The starting design was a 118-residue nanobody that lay with its CDR loops and part of its framework against a helical patch of a bacterial SET domain protein, which may be represented here by just one domain. All structures and outcomes below were computed with a structural model, and though plausible, none has been verified by measurement.

Target sequence: MSKRAFSLAVVSSGPQGETAYLSPRCEVIDAPEKGGKTVVARAPIGKDELIAMWSGRLIGSAELATLPDAMRRRTVQVDEDLFLTSLNTTEGADMLNHSCAPNAGLRGQIGIVAMRDIAPGEEVTFDYAMCDSAPYDEFDCGCGAAECRGRVSGEDWRSPALWLRYDGYFSPYLALRIASLKGLRRAS

Starting binder: QVQLVEYGGGSVQAGGYLRLSCVASGSSISKLNVGWYRQAPGKERELVASILRSGSTSYADSVKGRFTISRDNAKNTVYLQMNSLKPEDTAVYYCAAYDRSAGGGPYWGQGTQVTVSS

The two are predicted to dock like this:
Amino acid sequence: MSKRAFSLAVVSSGPQGETAYLSPRCEVIDAPEKGGKTVVARAPIGKDELIAMWSGRLIGSAELATLPDAMRRRTVQVDEDLFLTSLNTTEGADMLNHSCAPNAGLRGQIGIVAMRDIAPGEEVTFDYAMCDSAPYDEFDCGCGAAECRGRVSGEDWRSPALWLRYDGYFSPYLALRIASLKGLRRAS
Amino acid sequence: QVQLVEYGGGSVQAGGYLRLSCVASGSSISKLNVGWYRQAPGKERELVASILRSGSTSYADSVKGRFTISRDNAKNTVYLQMNSLKPEDTAVYYCAAYDRSAGGGPYWGQGTQVTVSS
Repeated sequence: MSKRAFSLAVVSSGPQGETAYLSPRCEVIDAPEKGGKTVVARAPIGKDELIAMWSGRLIGSAELATLPDAMRRRTVQVDEDLFLTSLNTTEGADMLNHSCAPNAGLRGQIGIVAMRDIAPGEEVTFDYAMCDSAPYDEFDCGCGAAECRGRVSGEDWRSPALWLRYDGYFSPYLALRIASLKGLRRAS
Repeated sequence: QVQLVEYGGGSVQAGGYLRLSCVASGSSISKLNVGWYRQAPGKERELVASILRSGSTSYADSVKGRFTISRDNAKNTVYLQMNSLKPEDTAVYYCAAYDRSAGGGPYWGQGTQVTVSS
């Protein structure tokens, strides 16, 4: 009778306490042109495949205003006045960068899925406008895309061009705002 | 692969009207989010109207009340009805589509010229 080797992984302790998910089809690499890191595909990723799932502690805007810059850069907005801040510096899911021409988008508040098939070697990106609506991480964008907005702003979610491009990939709280705003623009 | 062809461009006097058509092939327009863009010489391409798979529409402020986007699934076509045309509406008009089923896009048409004389 052959033996069966079997072990249970400790869910809360990847290397150095990782608690979020990054697909094994992805790889974190250095991005010197961005002064940090990014995520690339190392194998094919199919449309709708889960790429990442964020983790961390939930905080409000008052606490967000007191965070060190490093923690703020590891923070995403998940609802009205509700933010998820990563507790670890080693989470690969936090290394996904912004693009104005992304290949990934939100599924729910904390999940990132492929918007299309992604080939090995492609950088995996999403648009921060899919979840962010507060001015805590605004910057001049150099992504180089033809669609580049030039500046990433907490007001970007208001753009009808992004509603067209990112339909179905906004965080739920923004999807609700967008639906309401469209109702106000449809004068009877 | 989605292919788009625009029709209906031309020259009109101010106050006139035109109807543009965007005919799709390679996919049903019921699976597409479709937008009409325009680009005037020396200007950035801008979205003027859109219609989502759901039927939800939106319009740029500059055309609201004058332009109407619609679709006909049987003809695989999206229309842009342009009323009360102004010289500043002069541009090349493009349709663009995002395939929500396969995740492809944007797919662009070749464009059609609209010229509005004063």

Residues are numbered sequentially along each chain, not by an antibody scheme. The target's L164 lay at the centre of the site, surrounded by the binder's Y37 (framework), S50 and L52 (CDR2), and Y98 (CDR3). Binder L47 rested on target P160 and A161, while binder N33 and S56 hydrogen-bonded to target D167 and K182, respectively. In CDR3, R100 bonded to the backbone of target R165 and D167, lay against target Y169, and reached target K47 through its own backbone. The binder's K64 sat near a like charge, target R185.

Each trial made one or more substitutions in the template, meaning the best design up to that point, and was compared with it.

When L52N/S101A was introduced, the predicted complex was far weaker. Binder L52 had packed against target L164 and D167, and S101 in CDR3 had only grazed target K47. The variant had no reliable pose, so its contacts could not be read. A polar asparagine may be a poor partner for the target's leucine, but the two substitutions could not be judged separately.

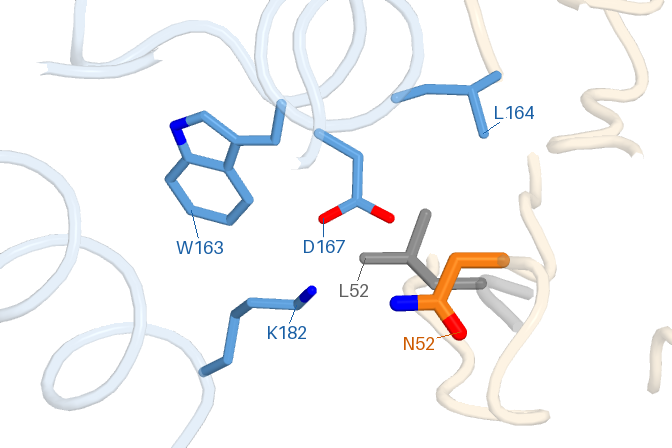
L52N beside target W163, L164, D167 and K182, with the old side chain in gray, the new one in orange and target residues in blue. Only one of the repeated predictions is pictured each time, with dashes for its possible hydrogen bonds; the discussion ignores those that don't recur across predictions.

G103S was predicted to weaken binding sharply. This CDR3 glycine had lain at the fringe of target K47, M115 and R116, and serine kept only a faint touch on R116. Further away, binder L52 lost its packing on target D167, and binder S56 lost its hydrogen bond to target K182. Glycine permits backbone angles that other residues resist, so the substitution may have reshaped the loop and shifted the whole binder.

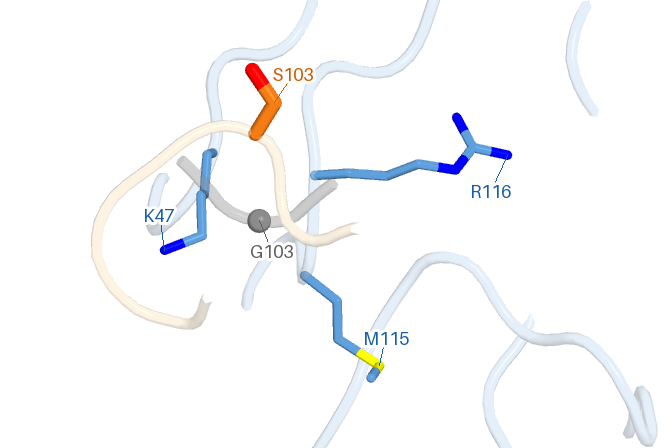
G103S with target K47, M115 and R116.

The G103Y variant was expected to engage the target far less strongly than the template did. The glycine's light contacts gave way to a complex that the model could not place with confidence. As with serine, the loop may have needed glycine's flexibility or its lack of a side chain.

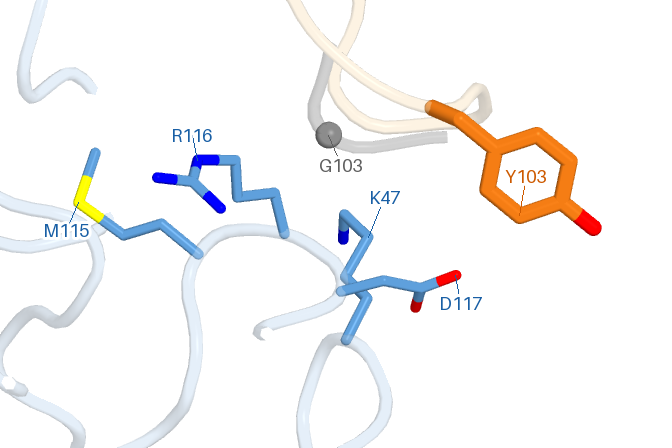
G103Y laid onto the earlier design's pose, with target K47, M115, R116 and D117.

The model indicated that L52I/S101V greatly weakened the interface. No dependable pose emerged to show what became of the packing between binder position 52 and target L164 and D167. Isoleucine and valine are both hydrophobic, but they branch next to the backbone and could have strained their loops. Either substitution, or both, may have been responsible.

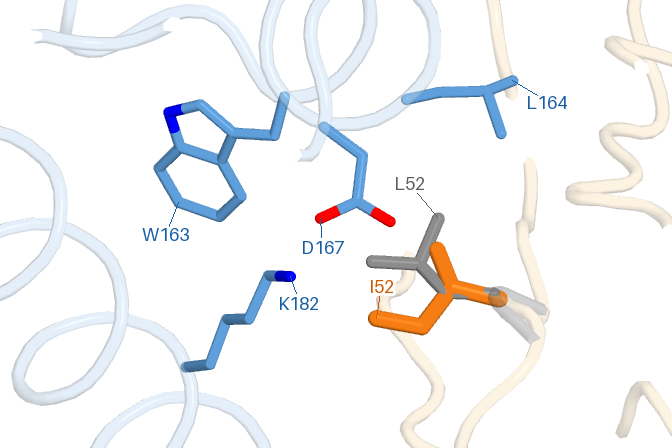
L52I with target W163, L164, D167 and K182.

Computed against the template, L52Y/G103S was negative for binding. Tyrosine kept the leucine's contacts with target L164 and D167 and extended to W163 and K182, while binder S103 again only brushed target R116. Binder N33 gained packing on target L164, and binder S58 and Y59 gained hydrogen bonds to target R185. However, binder Y37 left L164, and the bond from binder S56 to target K182 broke. The setback was smaller than with G103S alone, which suggested that the broader ring at 52 recovered part of the loss.

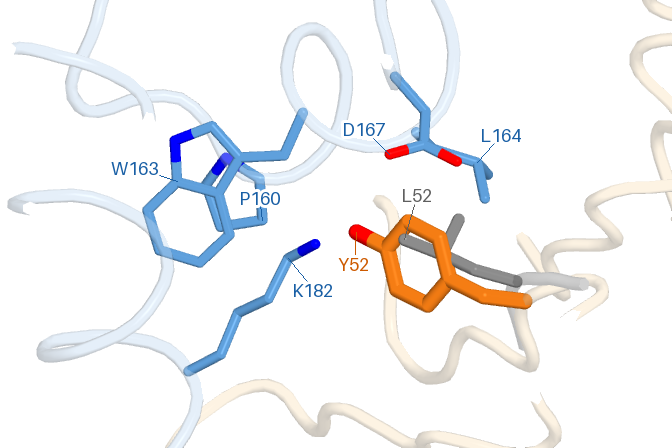
L52Y with target P160, W163, L164, D167 and K182.

With Y98F introduced, the modelled complex was much weaker. The CDR3 tyrosine had packed on target L164 and R165, whereas the phenylalanine variant found no convincing pose. Only a hydroxyl was removed, and it had made no hydrogen bond to the target, so the contacts did not explain a loss this large.

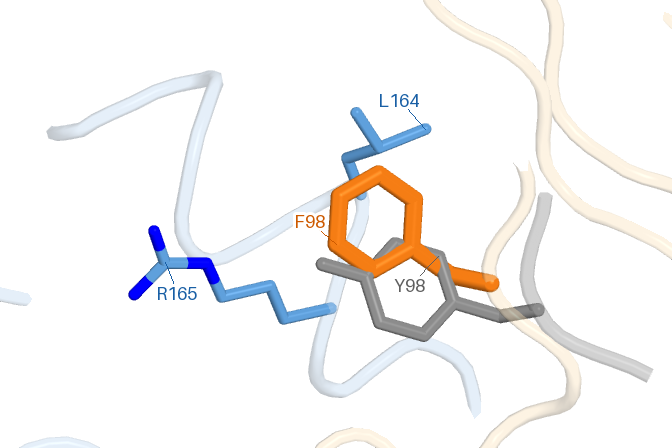
Y98F with target L164 and R165.

A102R strengthened predicted binding. In CDR3, alanine had just reached target K47, and arginine added equally slight contacts with M115 and R116. Across the interface, the backbone of binder Y59 gained a hydrogen bond to target R185. An arginine near basic residues has no obvious attraction to offer, so the benefit may have come indirectly, from a small change in how the binder sat. A102R was kept in the template.

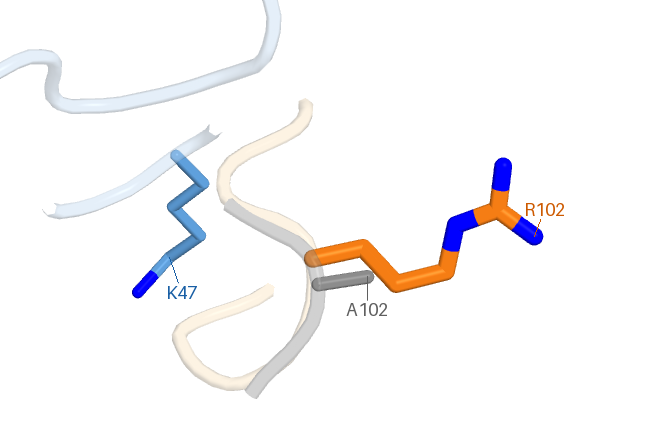
A102R with target K47.

In the model, the S101Y variant engaged the target much less strongly than the template did. Serine had made only glancing contact with target K47, and with tyrosine the binder's position became uncertain. So little contact could not account for the result, though a bulky ring may have disturbed the shape of CDR3.

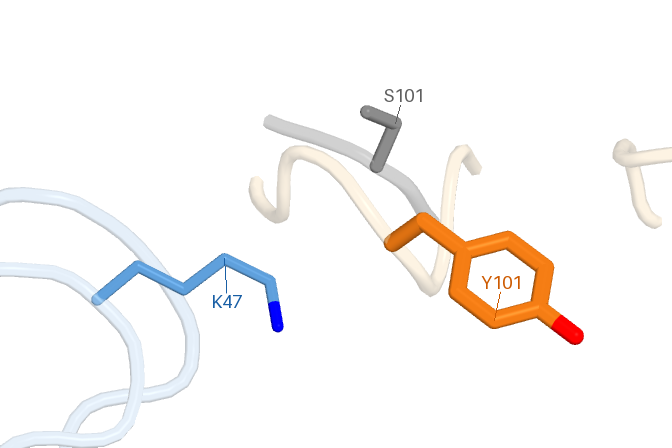
S101Y with target K47.

According to the model, S101D strengthened the interface. Aspartate, like serine, stayed at the very edge of target K47 and formed no salt bridge, so the gain did not come from a new contact. Its negative charge may have suited the basic target surface from a distance, or steadied the loop between the binder's R100 and R102. S101D joined A102R in the template.

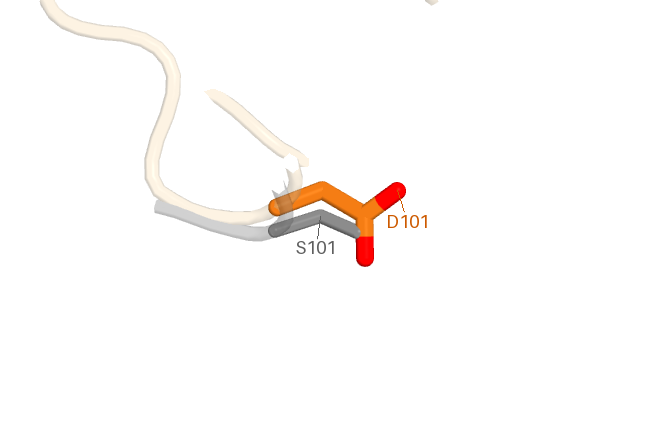
S101D, with no target residue close enough to be drawn.

For S58Y/Y98V, the computed outcome was strongly negative for binding. In CDR2, S58 had barely reached target P160, W163 and K182, and tyrosine packed properly on P160 and W163. Valine at binder position 98 kept target R165 but no longer reached L164. Binder S50 also lost L164, and binder L47 lost target A161. Given the earlier Y98F result, the likelier cause was the loss of Y98 and the loosening around the central leucine, although this trial did not isolate it.

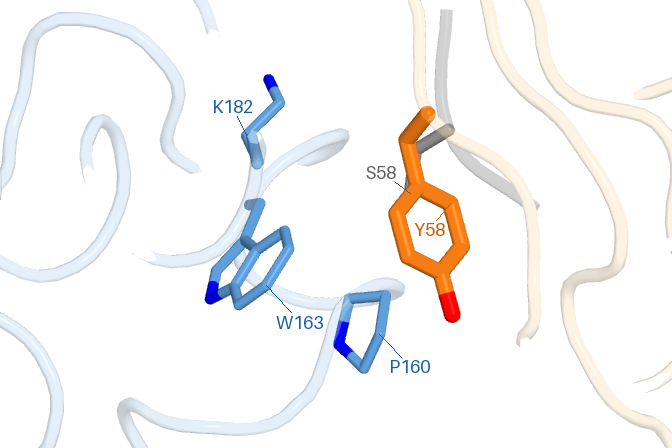
S58Y with target P160, W163 and K182.

When L52F/S58Y was introduced, the predicted complex was tighter. Phenylalanine held target L164 and D167 as leucine had, and added W163 and K182. Tyrosine replaced the serine's faint contacts with packing on target P160, W163 and R185, although binder Y37 lost touch with target L164. Aromatic rings can cover a tryptophan, a proline and the long stems of lysine and arginine, which probably suited this surface. Neither substitution was made alone, so the gain belonged to the pair, and both entered the template.

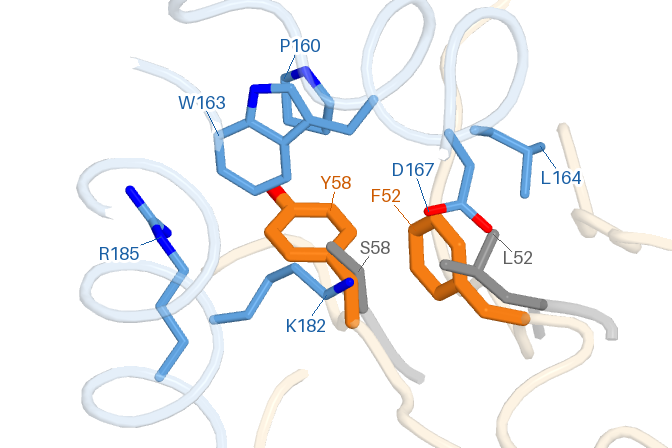
L52F/S58Y with target P160, W163, L164, D167, K182 and R185.

Y58K was predicted to weaken binding severely. Lysine still lay on target P160 and W163 and bonded to the backbone of L181, but it gave up R185. Binder L47 gained target L164, while binder F52 lost target D167 and binder S56 lost its bond to target K182. A positive charge close to the target's K182 and R185 was probably unfavorable enough to outweigh the new contacts.

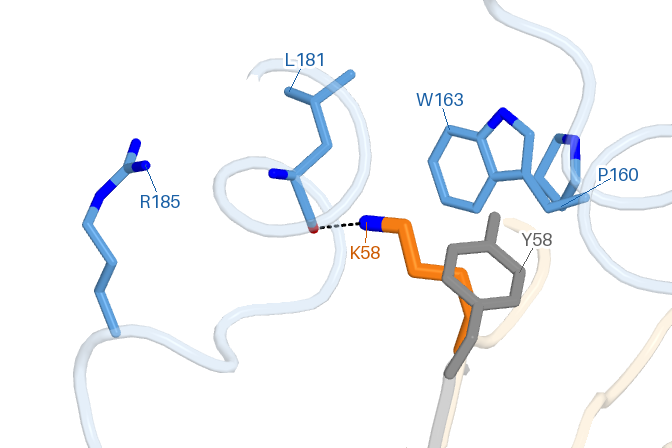
Y58K with target P160, W163, L181 and R185.

The Y58W variant was modelled as engaging the target about as strongly as the template did. Tryptophan preserved the packing on target P160 and W163 but not on R185. There seemed to be room for a larger ring but no reward for it, and Y58 stayed.

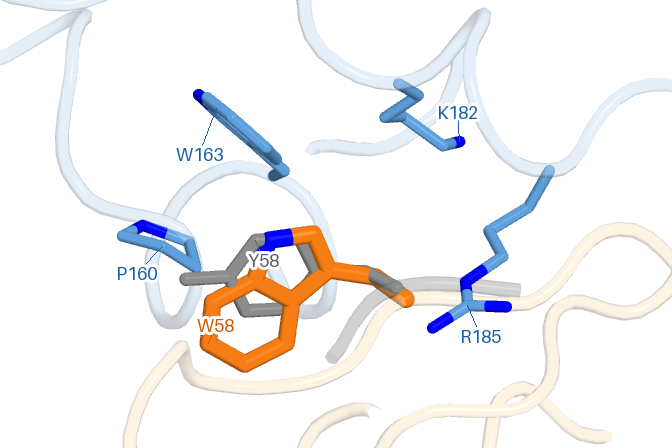
Y58W with target P160, W163, K182 and R185.

The model suggested that T57Y left the strength of the interface about the same. This CDR2 threonine had only skimmed target K182 and R186. Tyrosine packed along target G183, L184 and R185 and made a backbone-to-backbone hydrogen bond with G183. Binder N33 also gained packing on target D167, and binder Y37 returned to target L164. The added contacts brought no clear predicted benefit, for reasons the structure did not reveal, and T57 was retained.

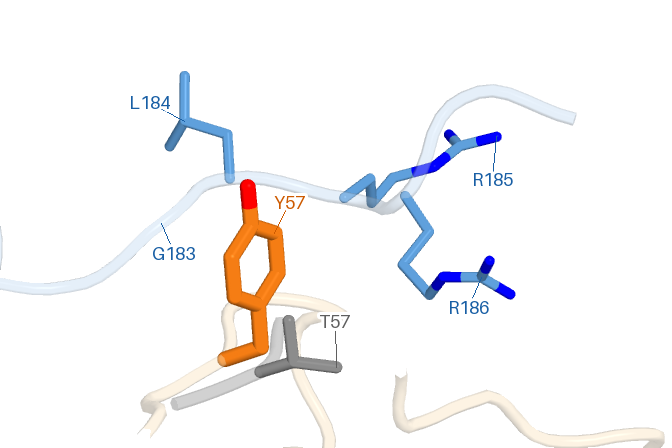
T57Y with target G183, L184, R185 and R186.

Computed against the template, Y58N was essentially flat for binding. Asparagine kept only target W163 from the tyrosine's contacts, and binder S56 lost its bond to target K182. A ring was therefore apparently not essential at 58, and the trouble with lysine was more likely its charge. The result also hinted that F52 had supplied much of the earlier paired gain. The template kept Y58.

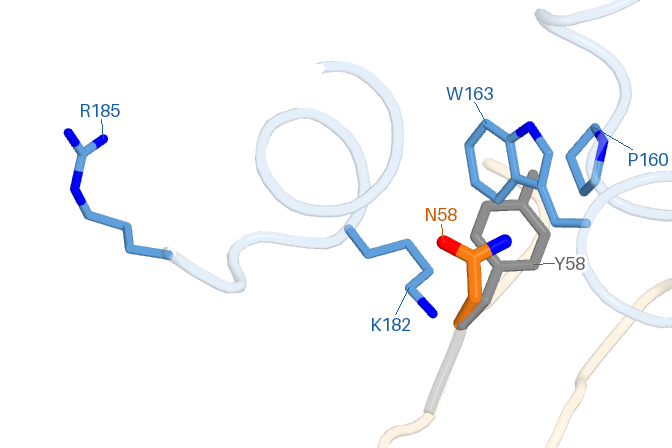
Y58N with target P160, W163, K182 and R185.

Once P106L was introduced, the predicted complex was far weaker. The CDR3 proline had lightly touched target E147 and R165, and leucine packed more fully on R165. Binder Y37 regained target L164, and binder Y98 bonded to the backbone of target R165. Binder R100, however, lost its own bond to that backbone and came near the like charge of target K47, and the bond from binder S56 to target K182 disappeared. The rigid proline had probably been holding CDR3 in shape.

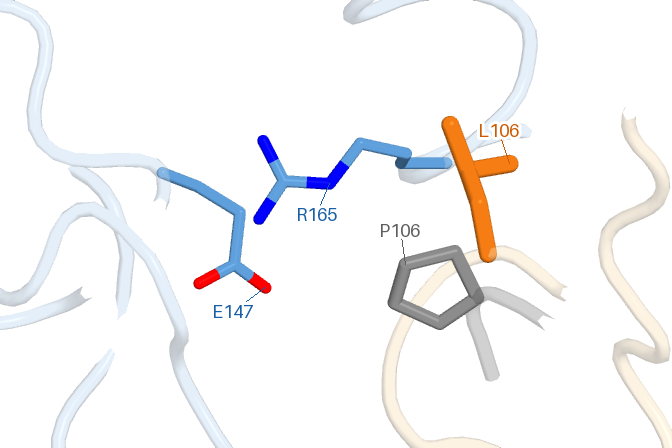
P106L with target E147 and R165.

G103F weakened predicted binding by a wide margin. Of the glycine's slight contacts with target K47, M115 and R116, phenylalanine retained only R116. That small change did not explain the loss. Serine, tyrosine and phenylalanine had now all fared badly here, consistent with the loop needing a glycine.

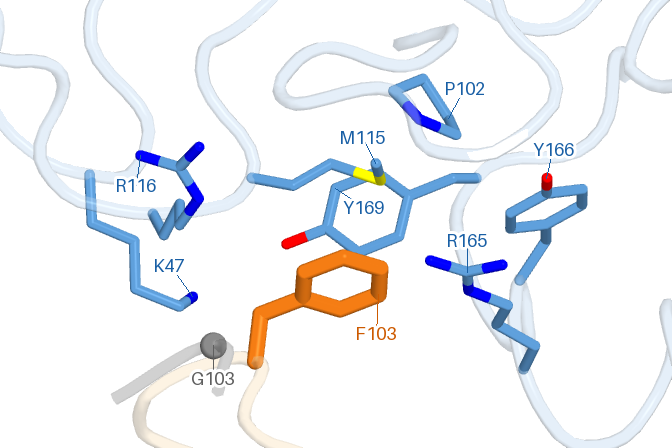
G103F with nearby target residues including K47, M115, R116, R165, Y166 and Y169.

The R100Q variant was expected to engage the target about as strongly as the template did. Arginine had hydrogen-bonded to the backbone of target R165 and D167, whereas glutamine made only a bond from its own backbone to target K47. Shedding a positive charge near a basic surface may have offset the lost bonds. R100 remained in the template.

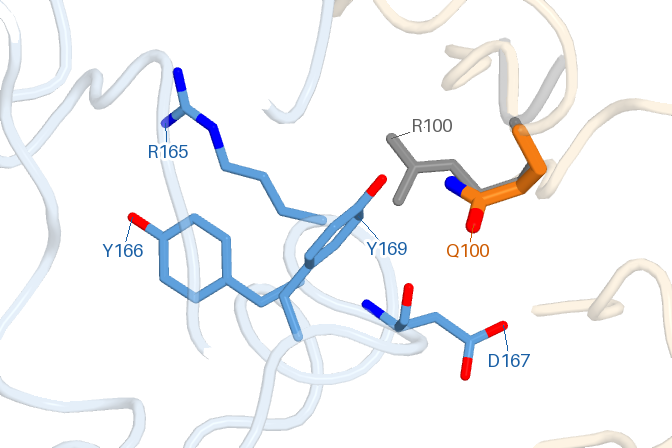
R100Q with target R165, Y166, D167 and Y169.

The best design overall carried L52F/S58Y/S101D/A102R. Its predicted binding was far better than that of the starting design, and its interface was modelled with confidence.

Final binder: QVQLVEYGGGSVQAGGYLRLSCVASGSSISKLNVGWYRQAPGKERELVASIFRSGSTYYADSVKGRFTISRDNAKNTVYLQMNSLKPEDTAVYYCAAYDRDRGGGPYWGQGTQVTVSS

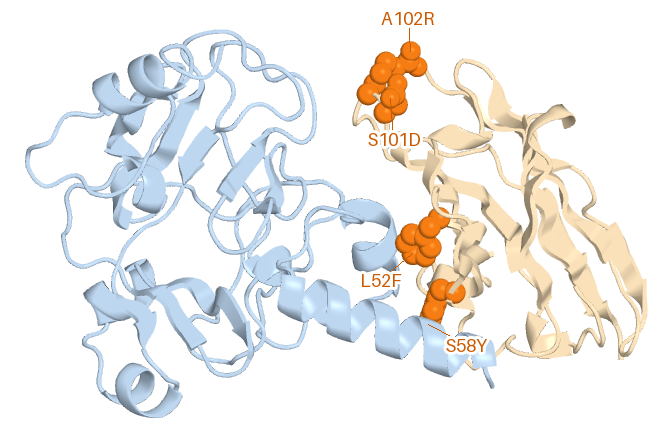
The whole final complex, with the target in pale blue, the binder in pale orange and the side chains that differ from the start as orange spheres.

The predictions favored a binder that enclosed target L164 and covered neighboring W163 and P160. Binder N33, S50, F52 and Y98 surrounded the leucine, while L47 and Y58 lay on the proline. Position 98 appeared to need tyrosine itself, and 52 seemed best served by an aromatic ring that also reached target W163 and K182. Position 58 accepted tyrosine, tryptophan or asparagine. Around this core, binder N33 hydrogen-bonded to target D167, binder S56 to target K182, and binder R100 to the target's backbone, though glutamine served equally well at 100. Binder D61 formed a salt bridge with target R185, which binder K64 still lay against.

In CDR3, the predictions favored aspartate at 101 and arginine at 102, although both scarcely touched the target. They argued against lysine at 58, a bulky ring at 101, and replacing Y98, G103 or P106. Preserving the likely shape of this loop appeared to matter more than adding contacts at the rim of the site.